Q: The target is UPF0122 protein LKD81_13840, from Lachnospiraceae.

Target sequence: MEEIIENTLLYDFYGELLTDHQKRIYEDVVFQDLSLTEVAEQEGISRQGVHDMIRRCEKALRGYEEKLGLVHKFQETRELVAEIHRLAGECRRTGDTEILRQIEQISEQIEAL

Starting minibinder: SPPARDAAEIRRITADLERSVGPSRAPLYARLRGLARELDRLARFVTADREEKARLVDEYLRR

The predicted pose of the binder on its target:
Amino acid sequence: MEEIIENTLLYDFYGELLTDHQKRIYEDVVFQDLSLTEVAEQEGISRQGVHDMIRRCEKALRGYEEKLGLVHKFQETRELVAEIHRLAGECRRTGDTEILRQIEQISEQIEAL
Amino acid sequence: SPPARDAAEIRRITADLERSVGPSRAPLYARLRGLARELDRLARFVTADREEKARLVDEYLRR
């Protein structure tokens, strides 16, 4: 089952691979919530030029994730680490060492990612 | 960073298990510590500057 990849995580992982110009425009629009008109004035380009630049950035970021899968890998790993944390707590509370088998199974699943 | 936090968490869990369960499960502890090292690698990628990230991309694609 495919997992939905958040745009914020795509930028956290791959944003440094964009040009400085692309990063500035993307950050202003997406994270600083400036309007396309405001950014166009700041950059000295048309409003459509800002829109096209944002679309190109989004395509580039998704392109990196399609090749590398690192955001997906991290999201899956995080969920499994949370489960290991829960099981370790249950193991401590109950003394049930059969839970260690479950932790081992999850650790193997993470390794396969 | 979030991957670094997860790495630290796994290391804490591993140490606690090792103390309470003992050495008979050494392969499990080694595997969990290996997972923490993988999370450290993701954390390094997330925080890398452009030149380092580009190099790491090349390494990941070769894997």

A: Every structure and binding outcome discussed here is a computed prediction, not an assay measurement.

Q: With the starting binder as the reference, should I expect L to K at position 32 and Y to L at position 60 to change binding?

A: Yes, the prediction is much worse. In the reference, L32 rests against target I103, and Y60 against target L68 and L70. The mutant has no reliable pose; a charge beside I103 or the missing ring could be responsible.

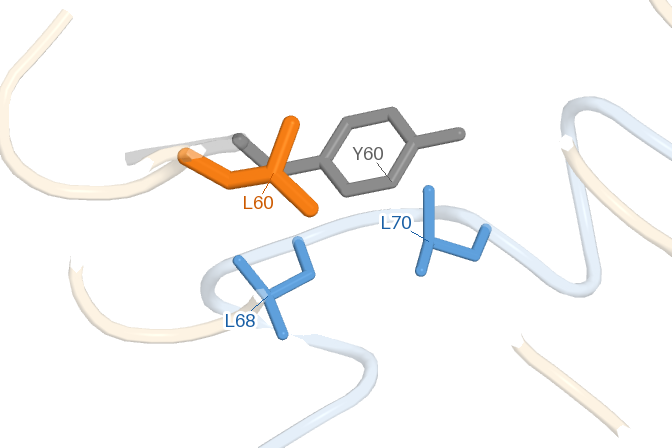
Y to L at position 60 near target L68 and L70, with the old side chain gray, the new one orange and target residues blue. Throughout, dashed lines are the polar contacts of just the one model drawn; some don't hold up in repeat predictions, and the text doesn't count them.

Q: Does a mutant with P to E at position 3 and L to Y at position 35 bind more tightly?

A: No, far less tightly in the model. Position 3 still meets target F74, but Y35 keeps only I110, losing target S107 and E111. The ring may be too bulky there.

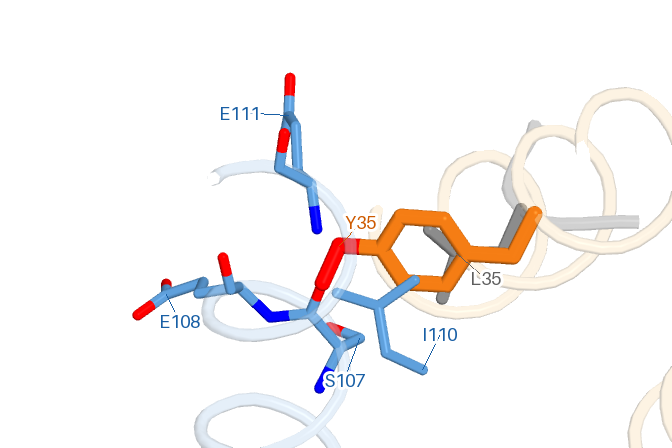
L to Y at position 35, with target S107, I110 and E111.

Q: Imagine F to K at position 45 and K to R at position 53. How would affinity compare?

A: Predicted affinity is much lower, with no dependable pose. Binder F45 normally lies against target F13, Y14 and L70, a greasy patch that probably disfavors lysine. K53 hydrogen-bonds to the target F13 backbone, which arginine may not reproduce.

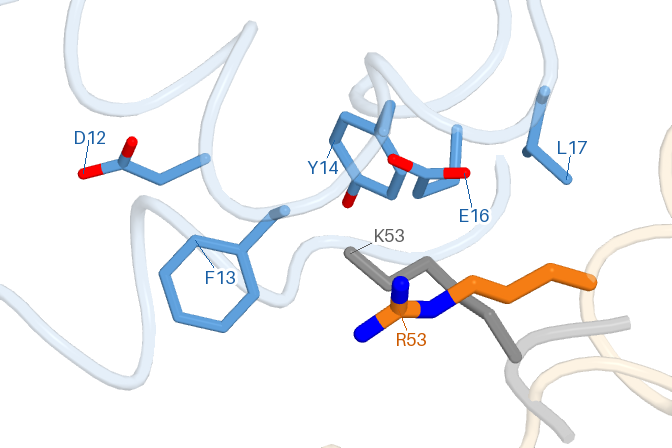
K to R at position 53, with target F13, E16 and L17.

Q: What is the expected effect of R to F at position 25 and A to I at position 54?

A: Essentially none is expected, so neither is kept. F25, in a binder loop, adds target T97 to its L100 contact, while position 54 still only grazes target L17. Binder R50 trades its salt bridge with target D20 for a backbone hydrogen bond.

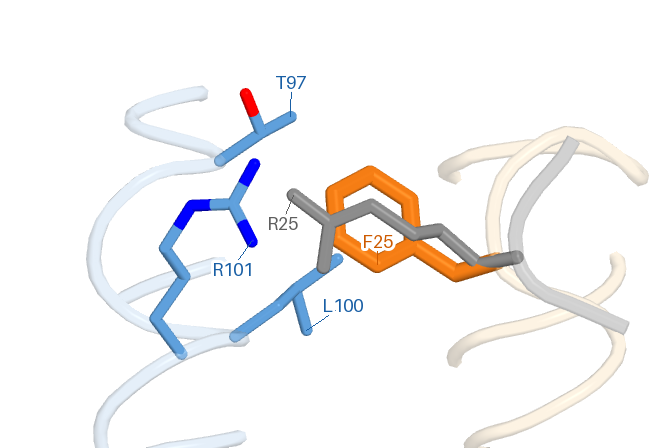
R to F at position 25, with target T97 and L100.

Q: Should I expect V to A at position 21, R to F at position 25 and L to I at position 35 to change binding?

A: Yes, for the better by prediction, and this mutant becomes the reference. A21 eases away from target L100 while F25 covers it, and I35 keeps target S107 and I110 but leaves E111. Binder L28 gains target I103, though D6 loses its salt bridge with target R78. The hydrophobic surfaces may fit better, but no single mutation can take the credit.

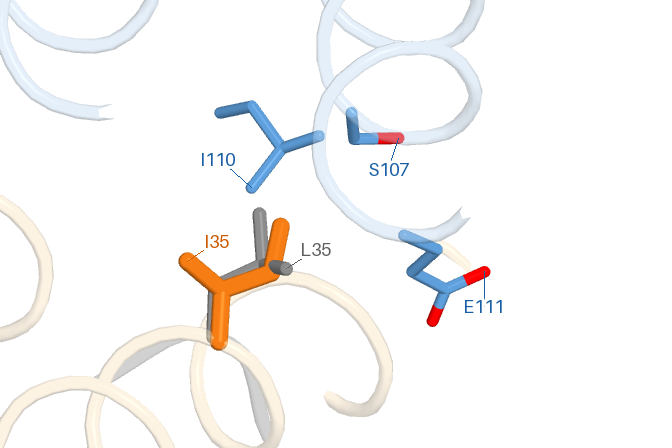
L to I at position 35, with target S107, I110 and E111.

Q: Do R to V at position 31, F to K at position 45 and V to L at position 46 tighten binding?

A: No, modelled binding is far weaker, and the pose is uncertain. Valine cannot replace R31's salt bridges with target E104, E108 and E111. Lysine again removes the ring at 45, and V46, against target D12 and F13, grows larger.

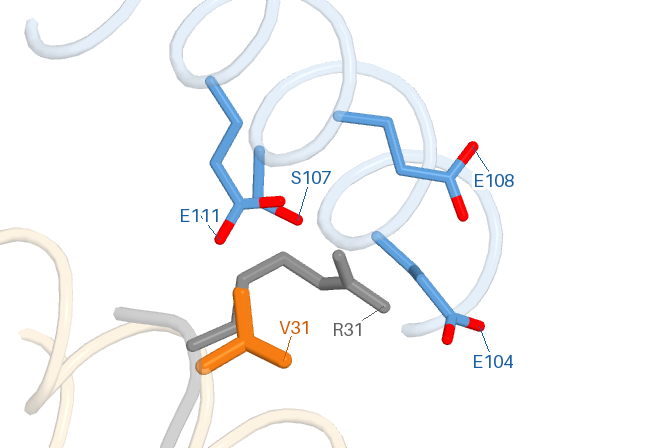
R to V at position 31, laid onto the reference's pose, with target E104, S107, E108 and E111.

Q: How would affinity compare with L to R at position 28, R to H at position 50 and L to D at position 61?

A: It is predicted to be lower. R28 and D61 form salt bridges with target E104 and K67 but abandon I103 and L68, respectively. H50 loses the bridge to target D20. The new ion pairs may not repay the lost hydrophobic packing.

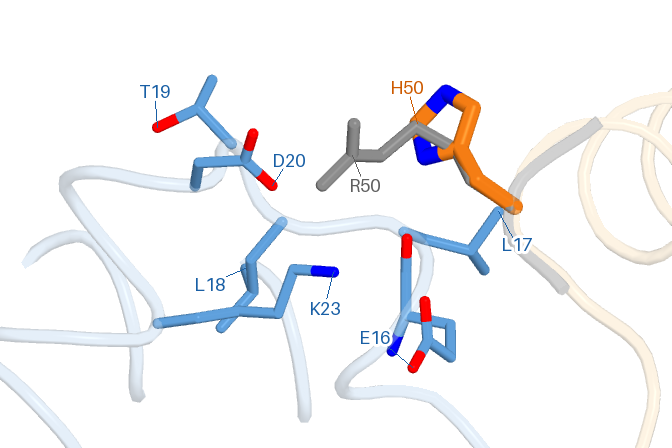
R to H at position 50, with target E16, L17, L18 and D20.

Q: What should L to Y at position 17 and D to F at position 49 do?

A: They are expected to diminish binding greatly, leaving no trustworthy pose. Binder L17 nestles among target A88, L100 and I103, where tyrosine may be too large. D49 only brushes target E16, so its contacts explain little.

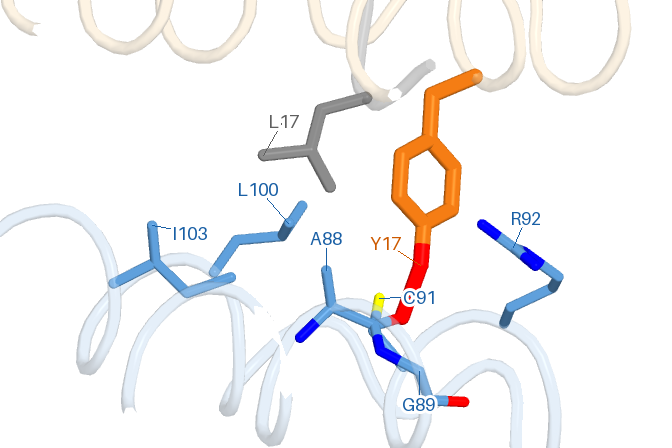
L to Y at position 17, with target A88, L100 and I103.

Q: Will I to D at position 10 and E to S at position 38 leave binding intact?

A: No, the prediction is far worse, without a settled pose. Binder I10 lies against target V81 and I84, where burying a charge would be costly. E38 only skims target K73, making it the less likely cause.

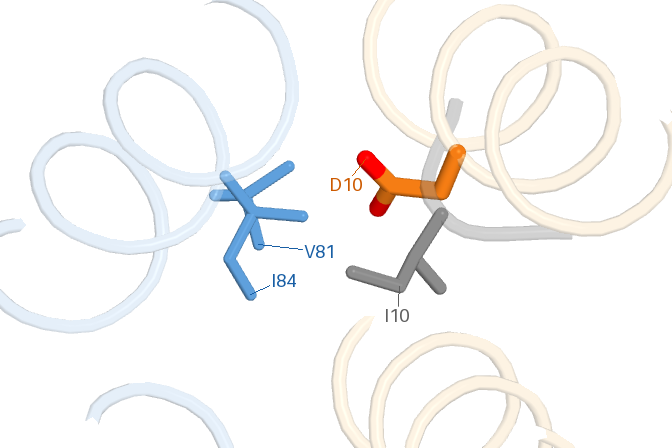
I to D at position 10, with target V81 and I84.

Q: Is binding tighter with P to L at position 3 and D to F at position 6?

A: No, it is computed to be weaker. L3 retains target F74, and F6 adds F74 to its R78 contact, while binder L42 shifts from target F74 to K73. The larger side chains may crowd that ring.

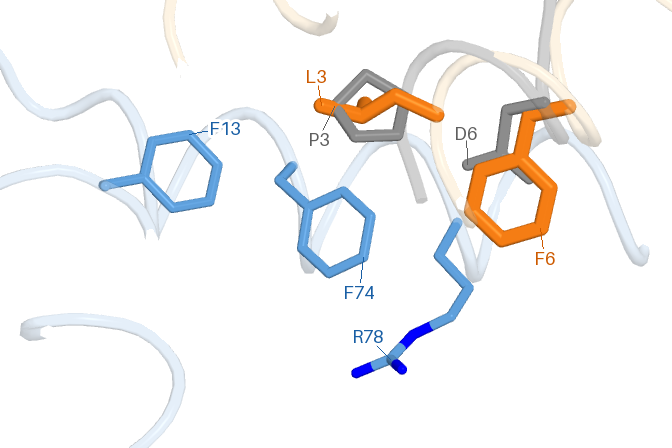
D to F at position 6 and P to L at position 3, with target F13, F74 and R78.

Q: Imagine E to D at position 9, R to K at position 31 and A to V at position 54. Where does affinity land?

A: Predicted affinity is comparable, and the reference stays. D9 loses the hydrogen bond to target H85, K31 bridges only to target E111, and V54 remains marginal. A positive charge at 31 may suffice without arginine's full network.

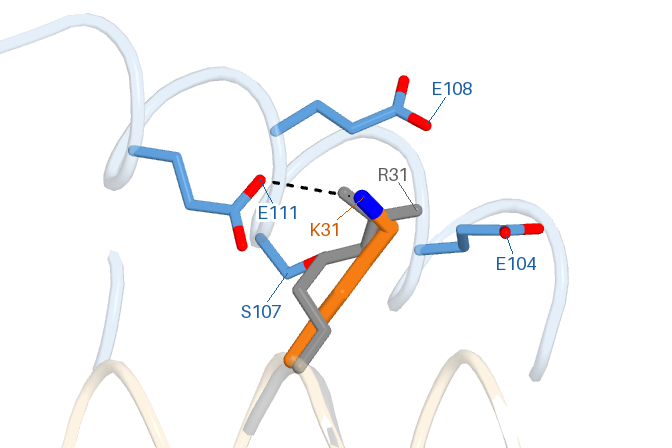
R to K at position 31, with target E104, S107, E108 and E111.

Q: What is expected from L to I at position 17, F to E at position 25 and L to Y at position 32?

A: Binding is expected to fall sharply. Y32 adds target S107 beside I103, but I17 and E25 make no lasting contact. Uncovering the hydrophobic patch around target L100 is a likely cause.

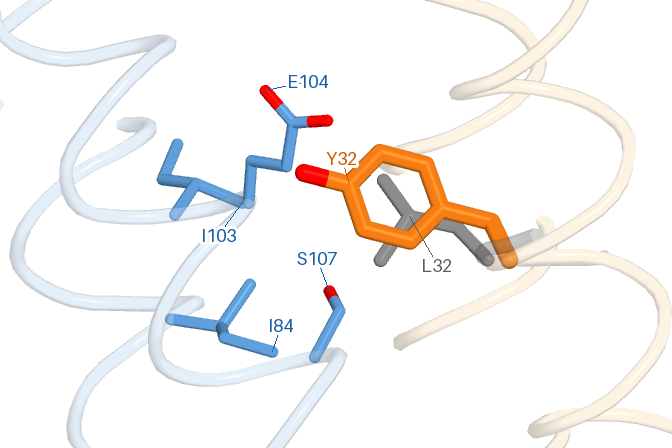
L to Y at position 32, with target I103 and S107.

Q: Should E to R at position 9, A to E at position 21 and R to A at position 50 alter binding?

A: They are predicted to leave it about intact, and are not kept. R9 still hydrogen-bonds to target H85, and E21 leans on target L100. A50 gives up the backbone hydrogen bonds and the D20 salt bridge, but also removes a positive charge near target K23, which may compensate.

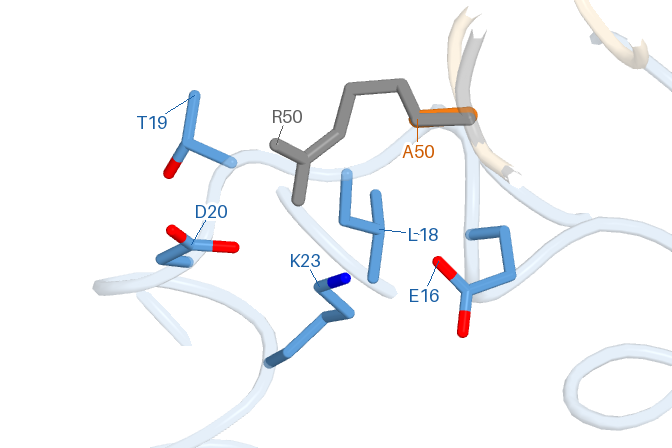
R to A at position 50, with target E16, L18, D20 and K23.

Q: Does the mutant with R to Y at position 31 and L to H at position 61 bind more tightly?

A: No, much less tightly by prediction. Y31 hydrogen-bonds to target S107 and E111 but forms no salt bridges. H61 hydrogen-bonds to target K67 but leaves L68. Hydrogen bonds seem poor substitutes for charge pairing and hydrophobic cover here.

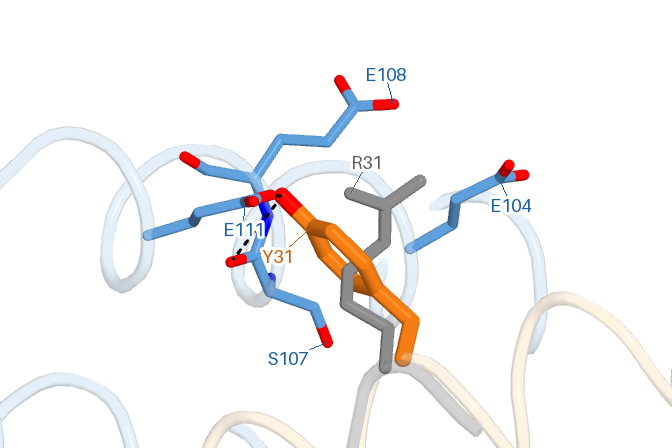
R to Y at position 31, with target E104, S107, E108 and E111.

Q: How does affinity compare after E to H at position 9 and L to F at position 17?

A: Modelled affinity is lower. H9 lets go of target H85, while F17 keeps leucine's partners and adds target C91. Since losing H85 was tolerated earlier, an oversized ring at 17 is the likelier cause.

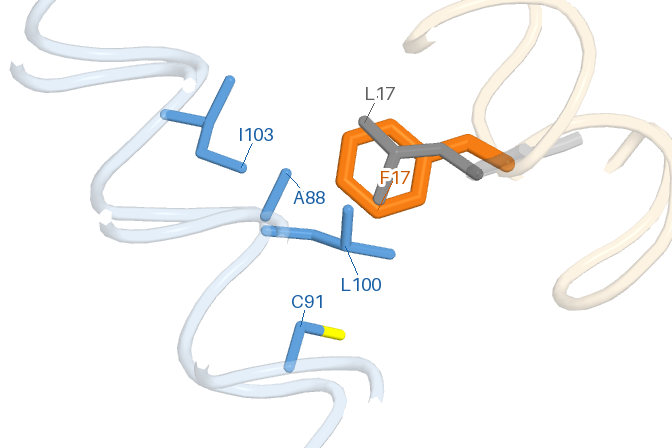
L to F at position 17, with target A88, C91, L100 and I103.

Q: What is the expected effect of D to E at position 6, E to Y at position 38 and L to I at position 39?

A: Little is expected, and the reference stands. E6 reaches target F74 as well as R78, Y38 stays peripheral, and I39 keeps target T77. Small gains and losses elsewhere may cancel.

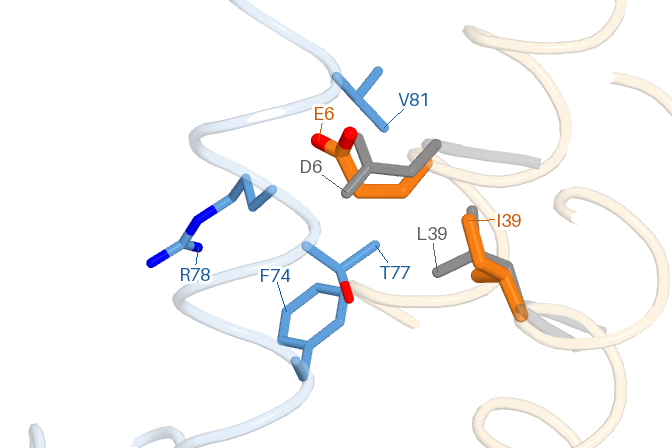
D to E at position 6 and L to I at position 39, with target F74, T77 and R78.

Q: Should I expect R to A at position 12 and A to S at position 21 to change binding?

A: No, predicted binding is about the same, so the reference holds. A12 loses a hydrogen bond to target H85, and S21 only grazes target C91 and L100. Both positions appear forgiving.

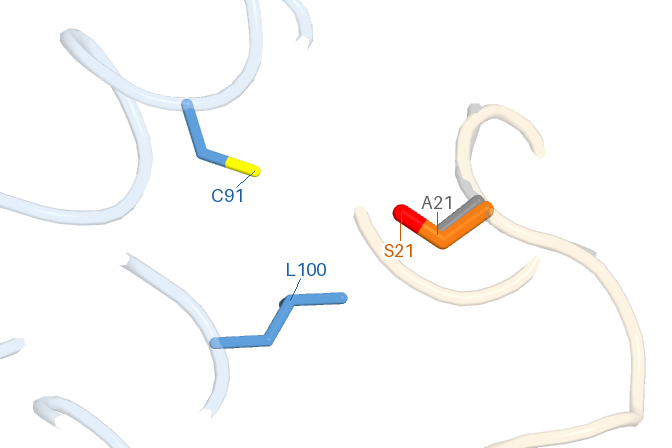
A to S at position 21, with target C91 and L100.

Q: Do I to L at position 35 and R to Y at position 50 make binding tighter?

A: No, the model has it weaker. L35 meets target S107 and I110 just as isoleucine does. Y50 lies against target E16 and L17 without arginine's polar bonds. Alanine also lacked those and was tolerated, so tyrosine's bulk or the shape at 35 may matter more.

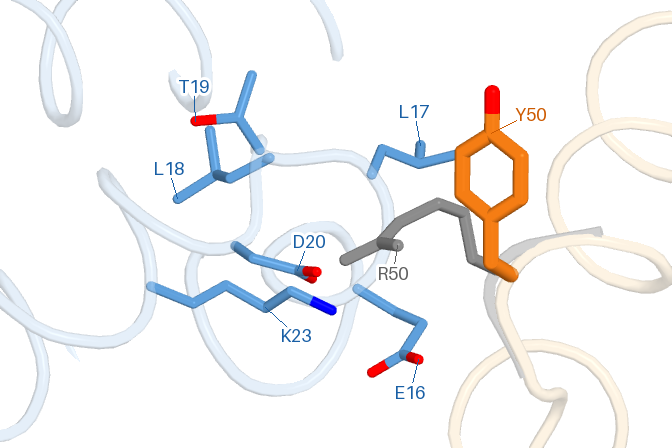
R to Y at position 50, with target E16, L17, L18 and D20.

Q: Imagine D to L at position 6 and S to I at position 20. How would affinity compare?

A: Predicted affinity is higher, and this becomes the reference. Where D6 touched only target R78, L6 fits among F74, T77, R78 and V81. I20 reaches target R92, whereas serine had no stable partner, and binder A21 and Y29 settle against target L100. Added nonpolar packing probably helps, though the two mutations are not separated.

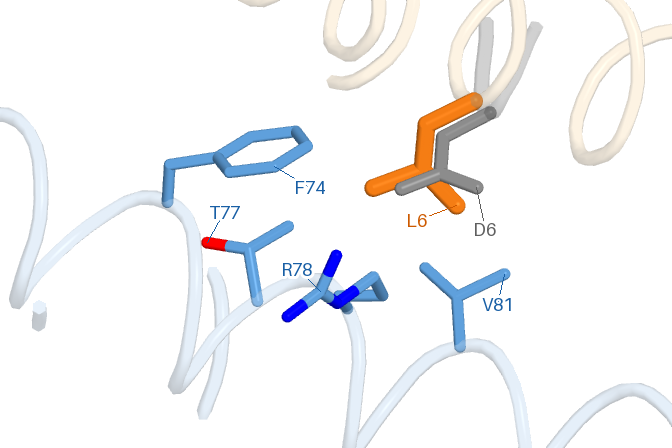
D to L at position 6, with target F74, T77, R78 and V81.

Q: Which design is best overall?

A: That one, carrying L6, I20, A21, F25 and I35. It is predicted to bind far better than the start, with a confidently modelled interface.

Final sequence: SPPARLAAEIRRITADLERIAGPSFAPLYARLRGIARELDRLARFVTADREEKARLVDEYLRR

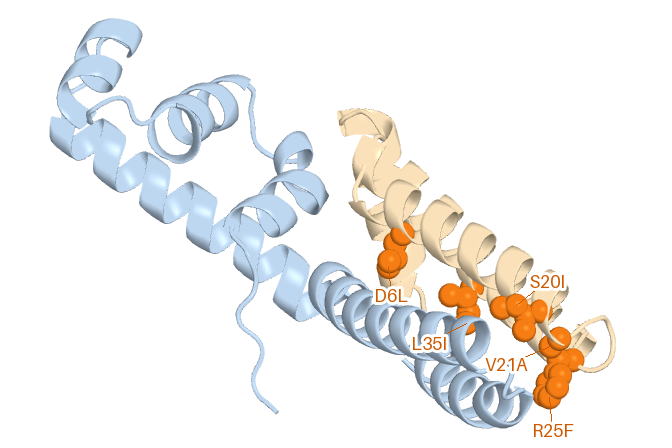
The final complex, with the target pale blue, the binder pale orange and side chains that differ from the start as orange spheres.

Q: What does this target want from a binder?

A: The predictions favor well-fitted hydrophobic side chains, though mutations come in groups, so each preference is an inference. On the binder's first helix, they favor leucine at 6 near target F74 and V81, a nonpolar residue at 10, leucine at 17 against target A88, L100 and I103, and isoleucine at 20 beside target R92. F25 and L28 cover target L100, with L32 and I35 continuing toward I103 and I110. Position 31 suits arginine or lysine, facing the target's glutamates. At the other end, binder F45 and K53 meet target F13, while Y60 and L61 cover target L70 and L68.

Binder positions 9, 12, 21 and 54 look tolerant. The predictions disfavor charges at 10, 32, 45 and 61, aromatic rings at 6, 17 and 35, and trading hydrophobic packing for extra polar bonds.